# Editing a minibinder against leucine-rich repeat-containing protein 51

The target is leucine-rich repeat-containing protein 51 from Saprolegniaceae.

Target sequence: MNLNSILDIVKEDPISGRKRLTTDDAGKVVHKKTAAKIVGGEVYTPPVSIRLNDNGLTSVDDLDAALSGVFEDPTRLQWIDLSGNAIAQLPKTVFARYTQLSTLHLHANKLCAYADIDALFCLVHLRQLTLHGNPVDEKKHYRVYTIYHMPSLVQLDYSTITQCERERSETWAVTYRKQLAIRRGEQVDDM

Starting binder sequence: SKVLEKLRVYFAFPGKEEELEIIIYIFKNGYTVEWKGKLFKAKNLEELFSIIRILPREFNAELQ

Here is the predicted structure of the unmutated complex.
Amino acid sequence: MNLNSILDIVKEDPISGRKRLTTDDAGKVVHKKTAAKIVGGEVYTPPVSIRLNDNGLTSVDDLDAALSGVFEDPTRLQWIDLSGNAIAQLPKTVFARYTQLSTLHLHANKLCAYADIDALFCLVHLRQLTLHGNPVDEKKHYRVYTIYHMPSLVQLDYSTITQCERERSETWAVTYRKQLAIRRGEQVDDM
Amino acid sequence: SKVLEKLRVYFAFPGKEEELEIIIYIFKNGYTVEWKGKLFKAKNLEELFSIIRILPREFNAELQ
């Protein structure tokens, strides 16, 4: 798990076929510390999206630390692509700071529990989500559960969410809430 | 030396079609960042982050 994190590090030498140029260039780039030097009439606009798709990642436990390291203000991110990895779970708070996200791609991973969907509920402005190609998409109520809990979504798994689907999710939720109350040992209304 | 992991990362900017593509090579004792065939060596995570934070500015300067 740690070895596949973007923060996990172990190595001795650069890629063969390059001279010491990389050391001098990296030293110069870092040594310039001139991030503000491009401030003229043209304003530098930082990136608002990052794609990490198809990298064999197994964990996102360190994602917040990594994004804080590479972005001046990662809370302004609008699009994250983590698709095509091997991510097996989402920590409950992994996305809690990224409330400006409008698009999140998580398809083709190994997410298997409703708890992984629950980790996304903090994303109150999320408009587009992909989770297909994860074991969780095989769950009986996968789509209606996700639609019900994420009212900001307009597209799930590249399929537009219709008003009819939203109305059906509310009807479905009557039963879901009763089942949830029973599991918590609460009294439910007779229906 | 032996590359342990390779990460391909893309950054996208508002209103721009071009994406900044970088490749991060992870070694036992450090990193190398590749951008447009140029290599930048980092001995630790702090140096790696410094390189990655500067490259978007250099990328934009080259776009005109």
């Amino acid at each position: 798990m740690n070895l596949n994190s973007i923060l996990d590090i172990v190595k001795e030498d650069p890629i063969s076929g390059r001279k010491r140029l990389t050391t001098d260039d990296a030293g110069k780039v870092v040594h310039k510390k001139t991030a503000a030097k491009i401030v003229g009439g043209e304003v530098y606009t930082p990136p608002v999206s990052i794609r990490l798709n198809d990298n064999g990642l197994t964990s996102v436990d360190d994602l917040d630390a990594a994004l804080s390291g590479v972005f001046e203000d990662p809370t302004r991110l609008q699009w994250i692509d983590l698709s095509g990895n091997a991510i097996a779970q989402l920590p409950k708070t992994v996305f809690a700071r990224y409330t400006q996200l409008s698009t999140l791609h998580l398809h083709a991973n190994k997410l298997c529990a409703y708890a992984d969907i629950d980790a996304l509920f903090c994303l109150v402005h999320l408009r587009q989500l992909t989770l297909h190609g994860n074991p969780v998409d095989e769950k009986k109520h996968y789509r209606v559960y996700t639609i019900y809990h994420m009212p900001s979504l307009v597209q799930l798994d590249y399929s537009t969410i219709t008003q009819c689907e939203r109305e059906r999710s509310e009807t479905w939720a009557v039963t879901y809430r009763k089942q949830l109350a029973i599991r918590r040992g609460e009294q439910v209304d007779d229906m | 030396s032996k590359v342990l992991e390779k990460l391909r990362v893309y950054f996208a900017f508002p209103g721009k079609e071009e994406e900044l593509e970088i490749i991060i090579y992870i070694f036992k004792n450090g990193y190398t960042v590749e951008w447009k065939g140029k290599l930048f060596k980092a001995k630790n995570l702090e140096e790696l982050f410094s390189i990655i934070r500067i490259l978007p500015r250099e990328f934009n300067a080259e776009l005109q």

All structures and binding effects described here are computed, and none has been measured.

## Round 1: V3Y

V3Y, in a loop at the binder's N-terminus, is predicted to be neutral. Neither valine nor the larger tyrosine makes lasting contact with the target. The starting design remains the current lead.

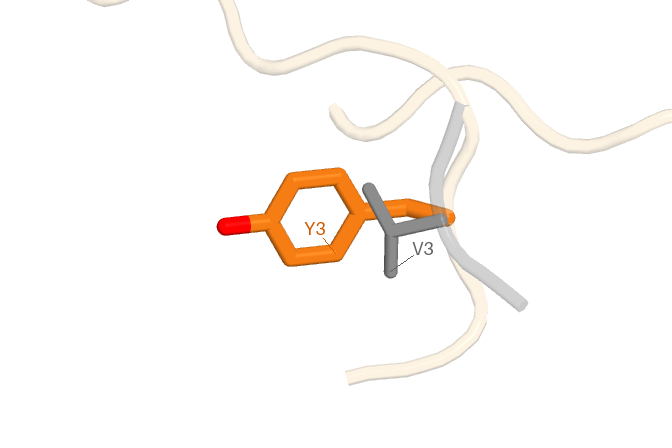
V3Y, with no target residue near enough to draw; close-ups show old side chains in gray, new ones in orange and target residues in blue. In every panel, a dashed line is a polar contact in that particular model; the description keeps to bonds found in a majority of the models.

## Round 2: R8L

R8L, in the binder's first strand, scores below the current lead and is dropped. Both residues hydrogen-bond to target N55 through the backbone. The binding pose shifts, but the contacts do not explain the loss.

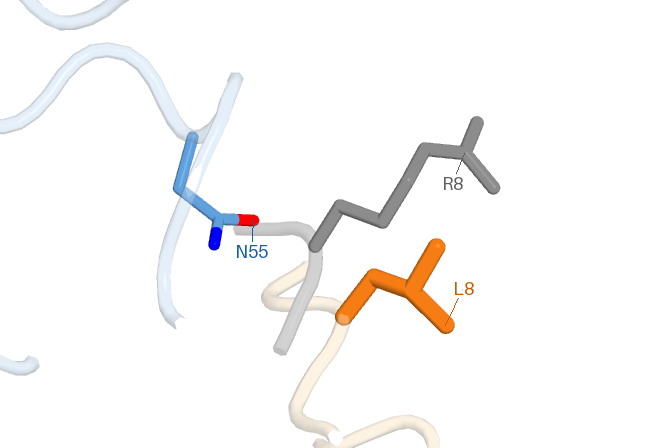
R8L beside target N55.

## Round 3: L7I

The first-strand edit L7I scores level with the current lead and is not kept. Leucine rests against target I6 and N55, whereas isoleucine, branching closer to the backbone, only grazes L52 and N55. The looser fit appears tolerable.

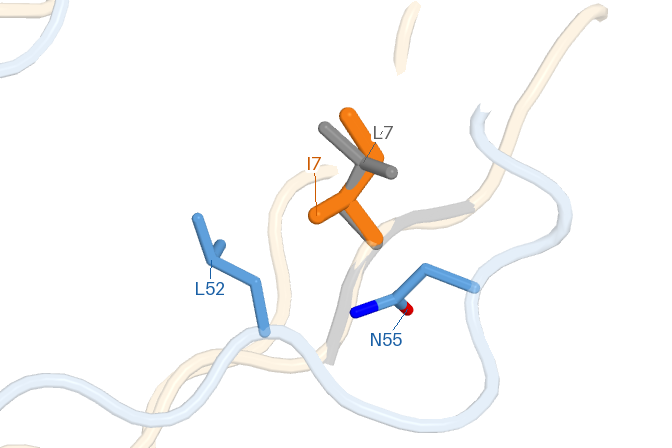
L7I with target L52 and N55.

## Round 4: A12G

A12G, at the end of the first strand, is predicted to be beneficial and enters the current lead. Alanine and glycine both pair with the backbone of target V48 and S49, with a further hydrogen bond to S49. With these bonds unchanged, the cause is uncertain. Removing the methyl group may let the strand settle more comfortably, consistent with a shift in pose.

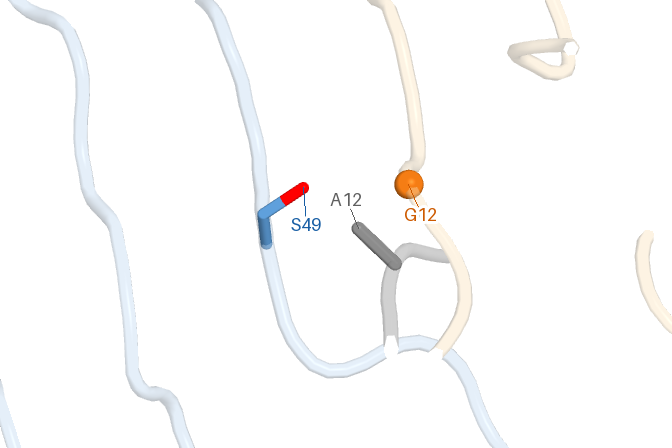
A12G beside target S49.

## Round 5: I51K and E58I

Together, the helix edits I51K and E58I leave the prediction about the same, and neither is retained. Binder position 51 has no persistent target contact with either residue. I58 reaches target V30 and T34, which glutamate does not, yet the added packing brings no net gain.

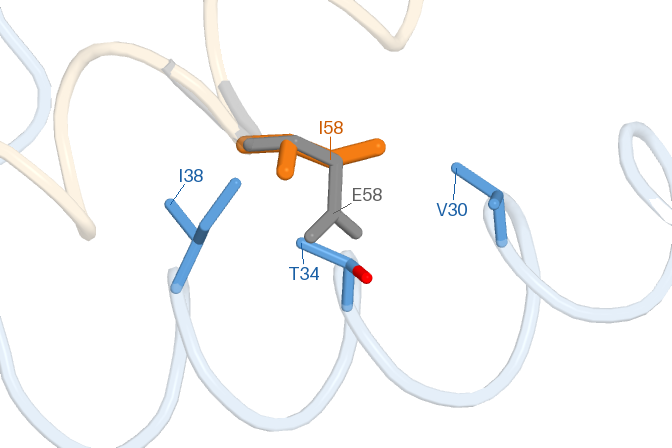
E58I with target V30, T34 and I38.

## Round 6: E62L

E62L, late in the binder's helix, is predicted to be neutral and is set aside. Neither side chain engages the target, so the leucine has no hydrophobic partner there.

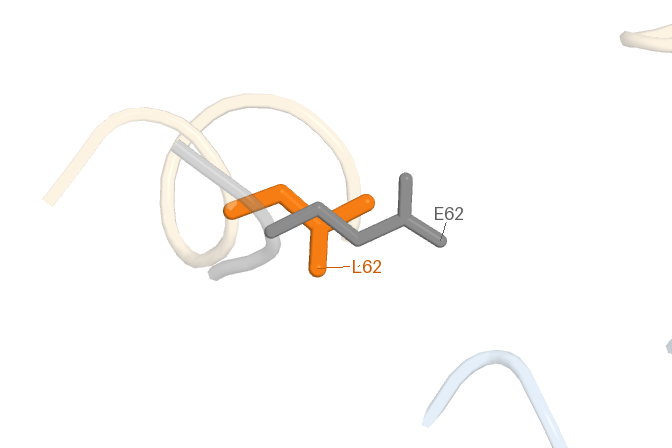
E62L, with no target residue in drawing range.

## Round 7: I54E and N60W

The helix pair I54E and N60W scores above the current lead, and both edits are carried forward. Binder position 54 has no stable target contact before or after. N60 touches target Y44 and hydrogen-bonds to the T45 backbone; W60 spreads across V43, Y44 and T45 and bonds to the E42 backbone instead.

Tryptophan's broad ring and NH donor plausibly suit this target loop, though the pose also moves and neither edit is tested alone.

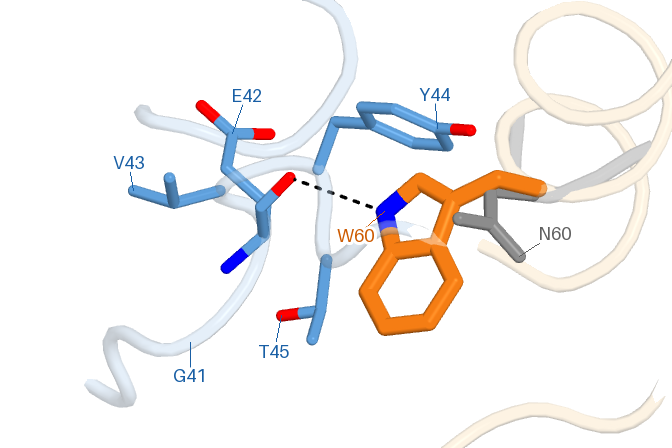
N60W along target G41, E42, V43, Y44 and T45.

## Round 8: K6R and L45I

Combining K6R in the first strand with L45I in the helix is predicted to be neutral, so the current lead stands. Binder K6 brushes target M1 and N55, and R6 only N55. Binder L45 sits against target L7 and V10, while I45 skims I9 and K11. Binder Y31 gains contact with target I9, possibly offsetting the lighter packing.

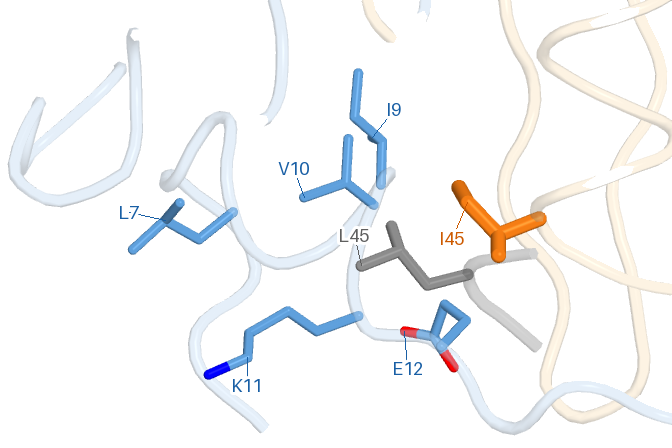
L45I near target L7, I9, V10, K11 and E12.

## Round 9: V9Y and S50Q

V9Y in the first strand and S50Q in the helix are jointly predicted to be deleterious and are discarded. Binder V9 nestles against target I50 and L52; tyrosine keeps only L52, and the pose shifts, with binder F11 gaining target V70. Neither S50 nor Q50 of the binder holds a target contact. A polar-tipped ring may fit this aliphatic patch poorly, although S50Q could contribute.

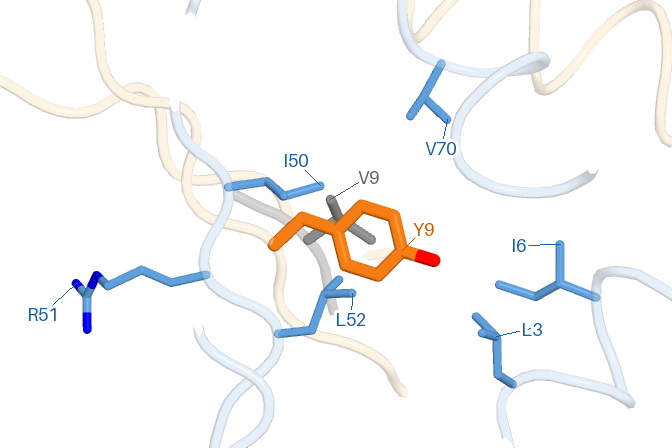
V9Y among target L3, I6, I50, R51, L52 and V70.

## Round 10: G12W

G12W, in the first strand, scores below the current lead, which keeps its glycine. Tryptophan adds packing against target V48 and S49 but loses the backbone-to-backbone bond with S49, while the other hydrogen bonds survive. Glycine outscores both alanine and tryptophan, suggesting that a side chain here hinders close strand pairing.

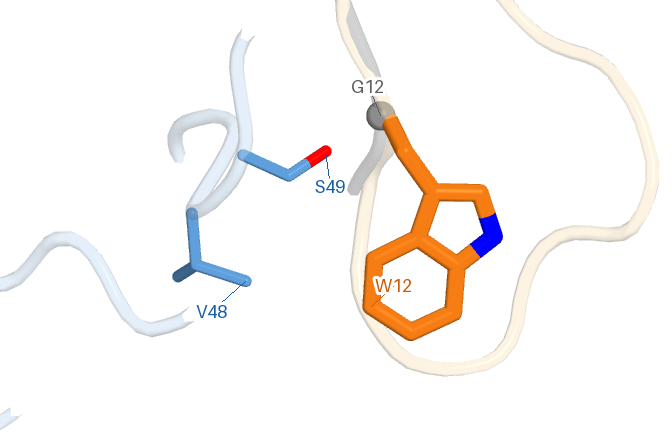
G12W with target V48 and S49.

## Round 11: F13Y and E46K

The loop edit F13Y and the helix edit E46K together score on a par with the current lead and are not adopted. Either aromatic ring lies against target P46 and P47, and binder position 46 stays unengaged despite the charge reversal. Elsewhere, binder Y31 gains target I9, while W60 loses its E42 bond and V43 contact.

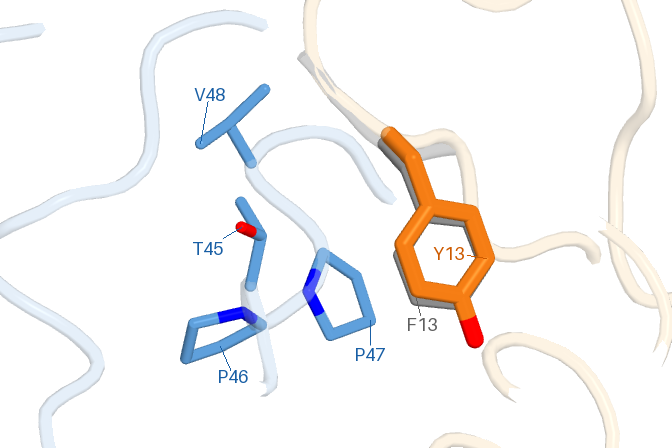
F13Y beside target T45, P46, P47 and V48.

## Round 12: Y31D and I51R

Y31D in the third strand, with I51R in the helix, scores far below the current lead and is rejected. Binder Y31 hydrogen-bonds to the backbone of target I6 and V10 and leans on V10, while I51 only grazes target L21. The variant cannot be placed reliably on the target, so its contacts are unknown.

Losing tyrosine is the likelier cause, since aspartate is short and charged and position 51 accepts lysine in round 5, but the edits are not separated.

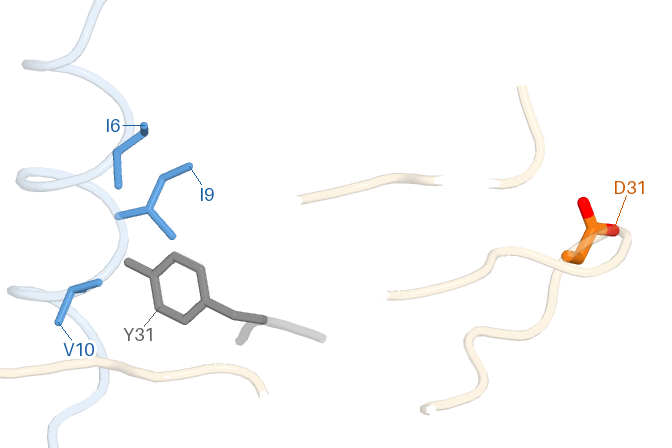
Y31D, overlaid on the earlier pose, with target I6, I9 and V10.

## Round 13: Y31E and F49I

Y31E in the third strand, paired with F49I in the helix, is predicted to be strongly deleterious; both are dropped. Glutamate loses tyrosine's hydrogen bonds and packing and sits near target D13, where like charges probably repel. Binder F49 covers target G69 and V70, but isoleucine just reaches G69. Binder R53 also loses target V70, while Q64 picks up E42.

Both variants with an acid at position 31 fare much worse, pointing to a need for tyrosine, though each carries a second edit.

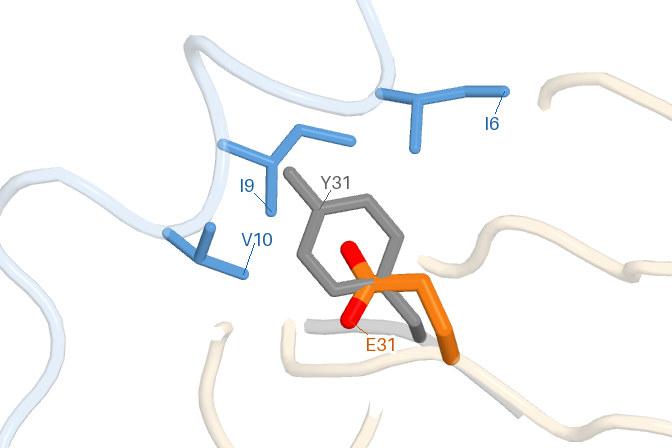
Y31E with target I6, I9 and V10.

## Round 14: E47M and R53K

The helix edits E47M and R53K are predicted to be neutral together and are not kept. Methionine gives up the contact of binder E47 with target R18. Binder R53 hydrogen-bonds to the backbone of target S68, G69 and F71 and touches V70; lysine only lies against G69 and V70. Those bonds seem dispensable, though a new contact between binder F11 and target V70 may compensate.

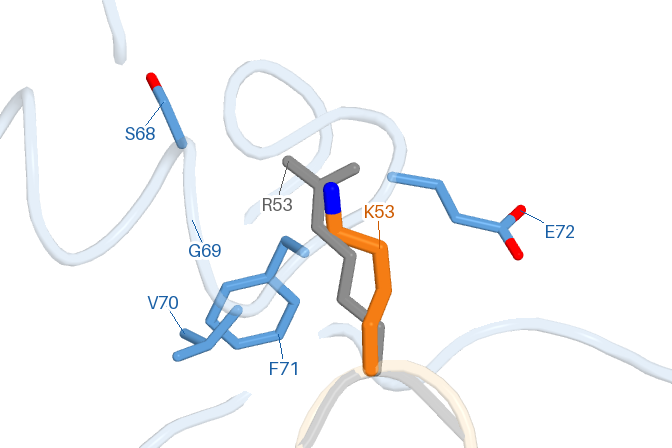
R53K with target S68, G69, V70, F71 and E72.

## Round 15: E46A

E46A, in the helix, scores about even with the current lead, which is unchanged. Neither residue has a lasting target contact. Binder W60 again loses its bond to target E42 without evident cost.

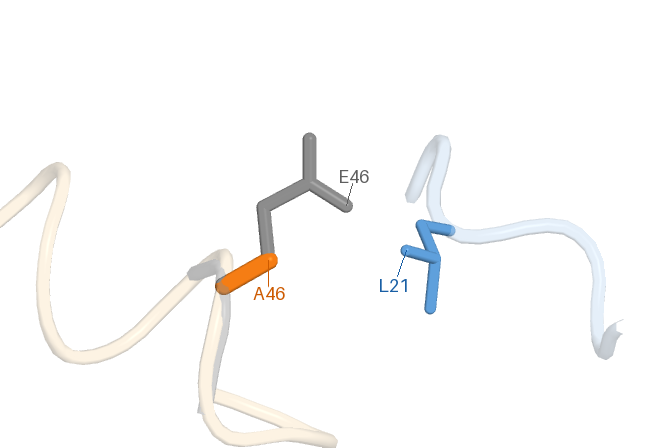
E46A near target L21.

## Round 16: F13H

F13H, in the loop after the first strand, is predicted to be neutral and is left out. Histidine keeps the ring contact with target P46 and P47 and adds hydrogen bonds to the T45 and P46 backbone. As the pose shifts, binder P14 trades target T45 for W79, W60 gains P47 but loses its E42 bond, and G12 loses one bond to S49. These changes may cancel out.

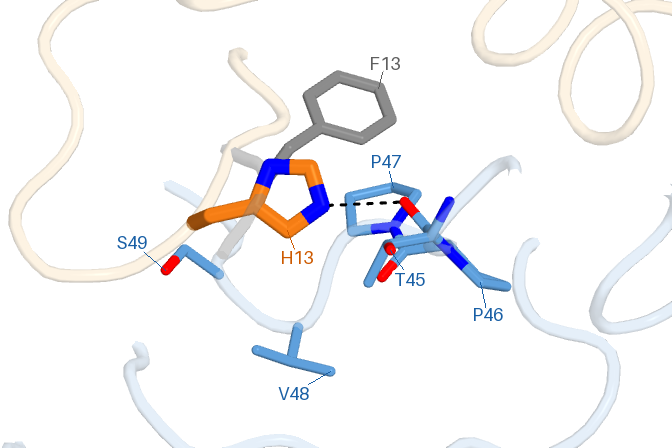
F13H with target T45, P46, P47, V48 and S49.

## Round 17: E54I and P56I

With E54I and P56I in the helix, the design scores similarly to the current lead and does not replace it. Binder I54 meets target A26, where glutamate has no partner. Binder P56 touches target Y44 and P47, and isoleucine keeps only P47. Binder F11 gains target V70, and W60 loses its E42 bond. Restoring I54 at no net cost fits the inference that W60 drives the gain in round 7.

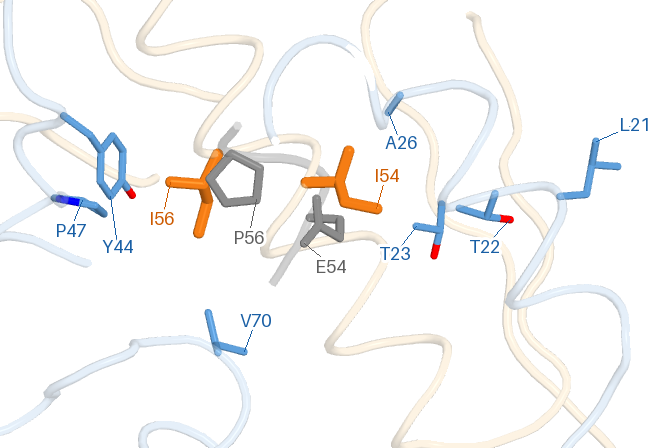
P56I and E54I with target residues including L21, A26, Y44, P47 and V70.

## Round 18: E47P

E47P, early in the helix, is predicted to be neutral and is not taken forward. Like methionine, proline loses the contact with target R18, which therefore seems to add little.

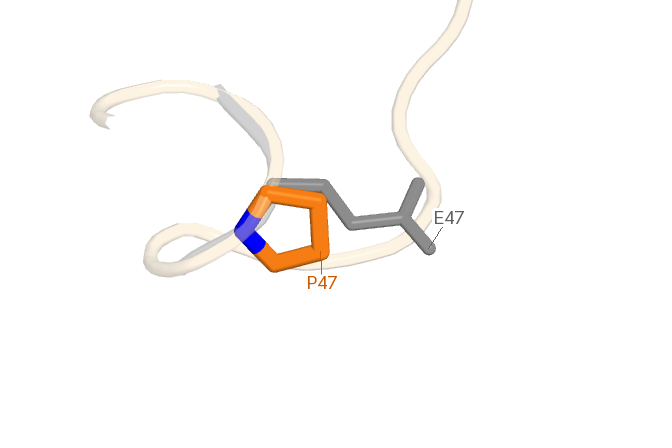
E47P, with no target residue close enough to show.

## The final design

The best design is the one from round 7, carrying A12G, I54E and N60W. It scores above the starting binder, and its interface is predicted with confidence.

Final binder sequence: SKVLEKLRVYFGFPGKEEELEIIIYIFKNGYTVEWKGKLFKAKNLEELFSIIRELPREFWAELQ

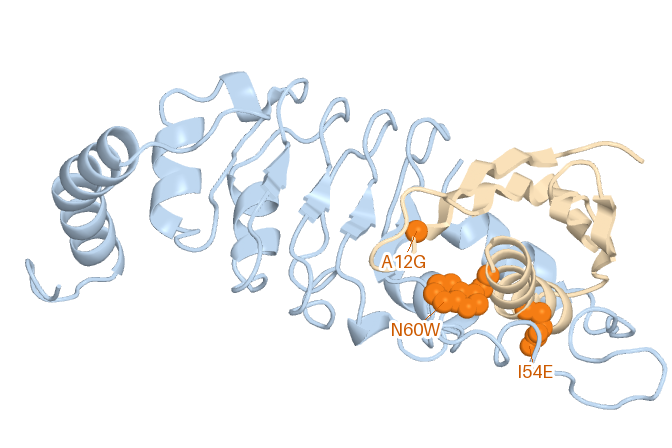
The final complex, with the target pale blue, the binder pale orange and side chains changed from the start as orange spheres.

## What this target wants from a binder

The predictions favor a binder strand paired with target V48 to R51 through the backbones of Y10 and G12, with glycine the best residue tried at 12. Alongside it, compact hydrophobic V9 meets target I50 and L52, F11 meets P47, I50 and F71, and E19 forms a salt bridge with R51. Arginine is preferred to leucine at binder position 8, for reasons that remain unclear.

Aromatic side chains appear to carry much of the rest: binder Y31 at target I6 and V10, F49 at G69 and V70, and W60 across V43 to T45, although the evidence for each comes from paired edits. Against the target's P46 and P47, phenylalanine, tyrosine and histidine all serve at binder position 13.

The predictions argue against bulk at binder position 12 and, less directly, against tyrosine at 9, acids at 31 and shrinking F49. The substitutions tried at binder positions 3, 46, 47 and 62, which lie away from the main contacts, bring no predicted gain.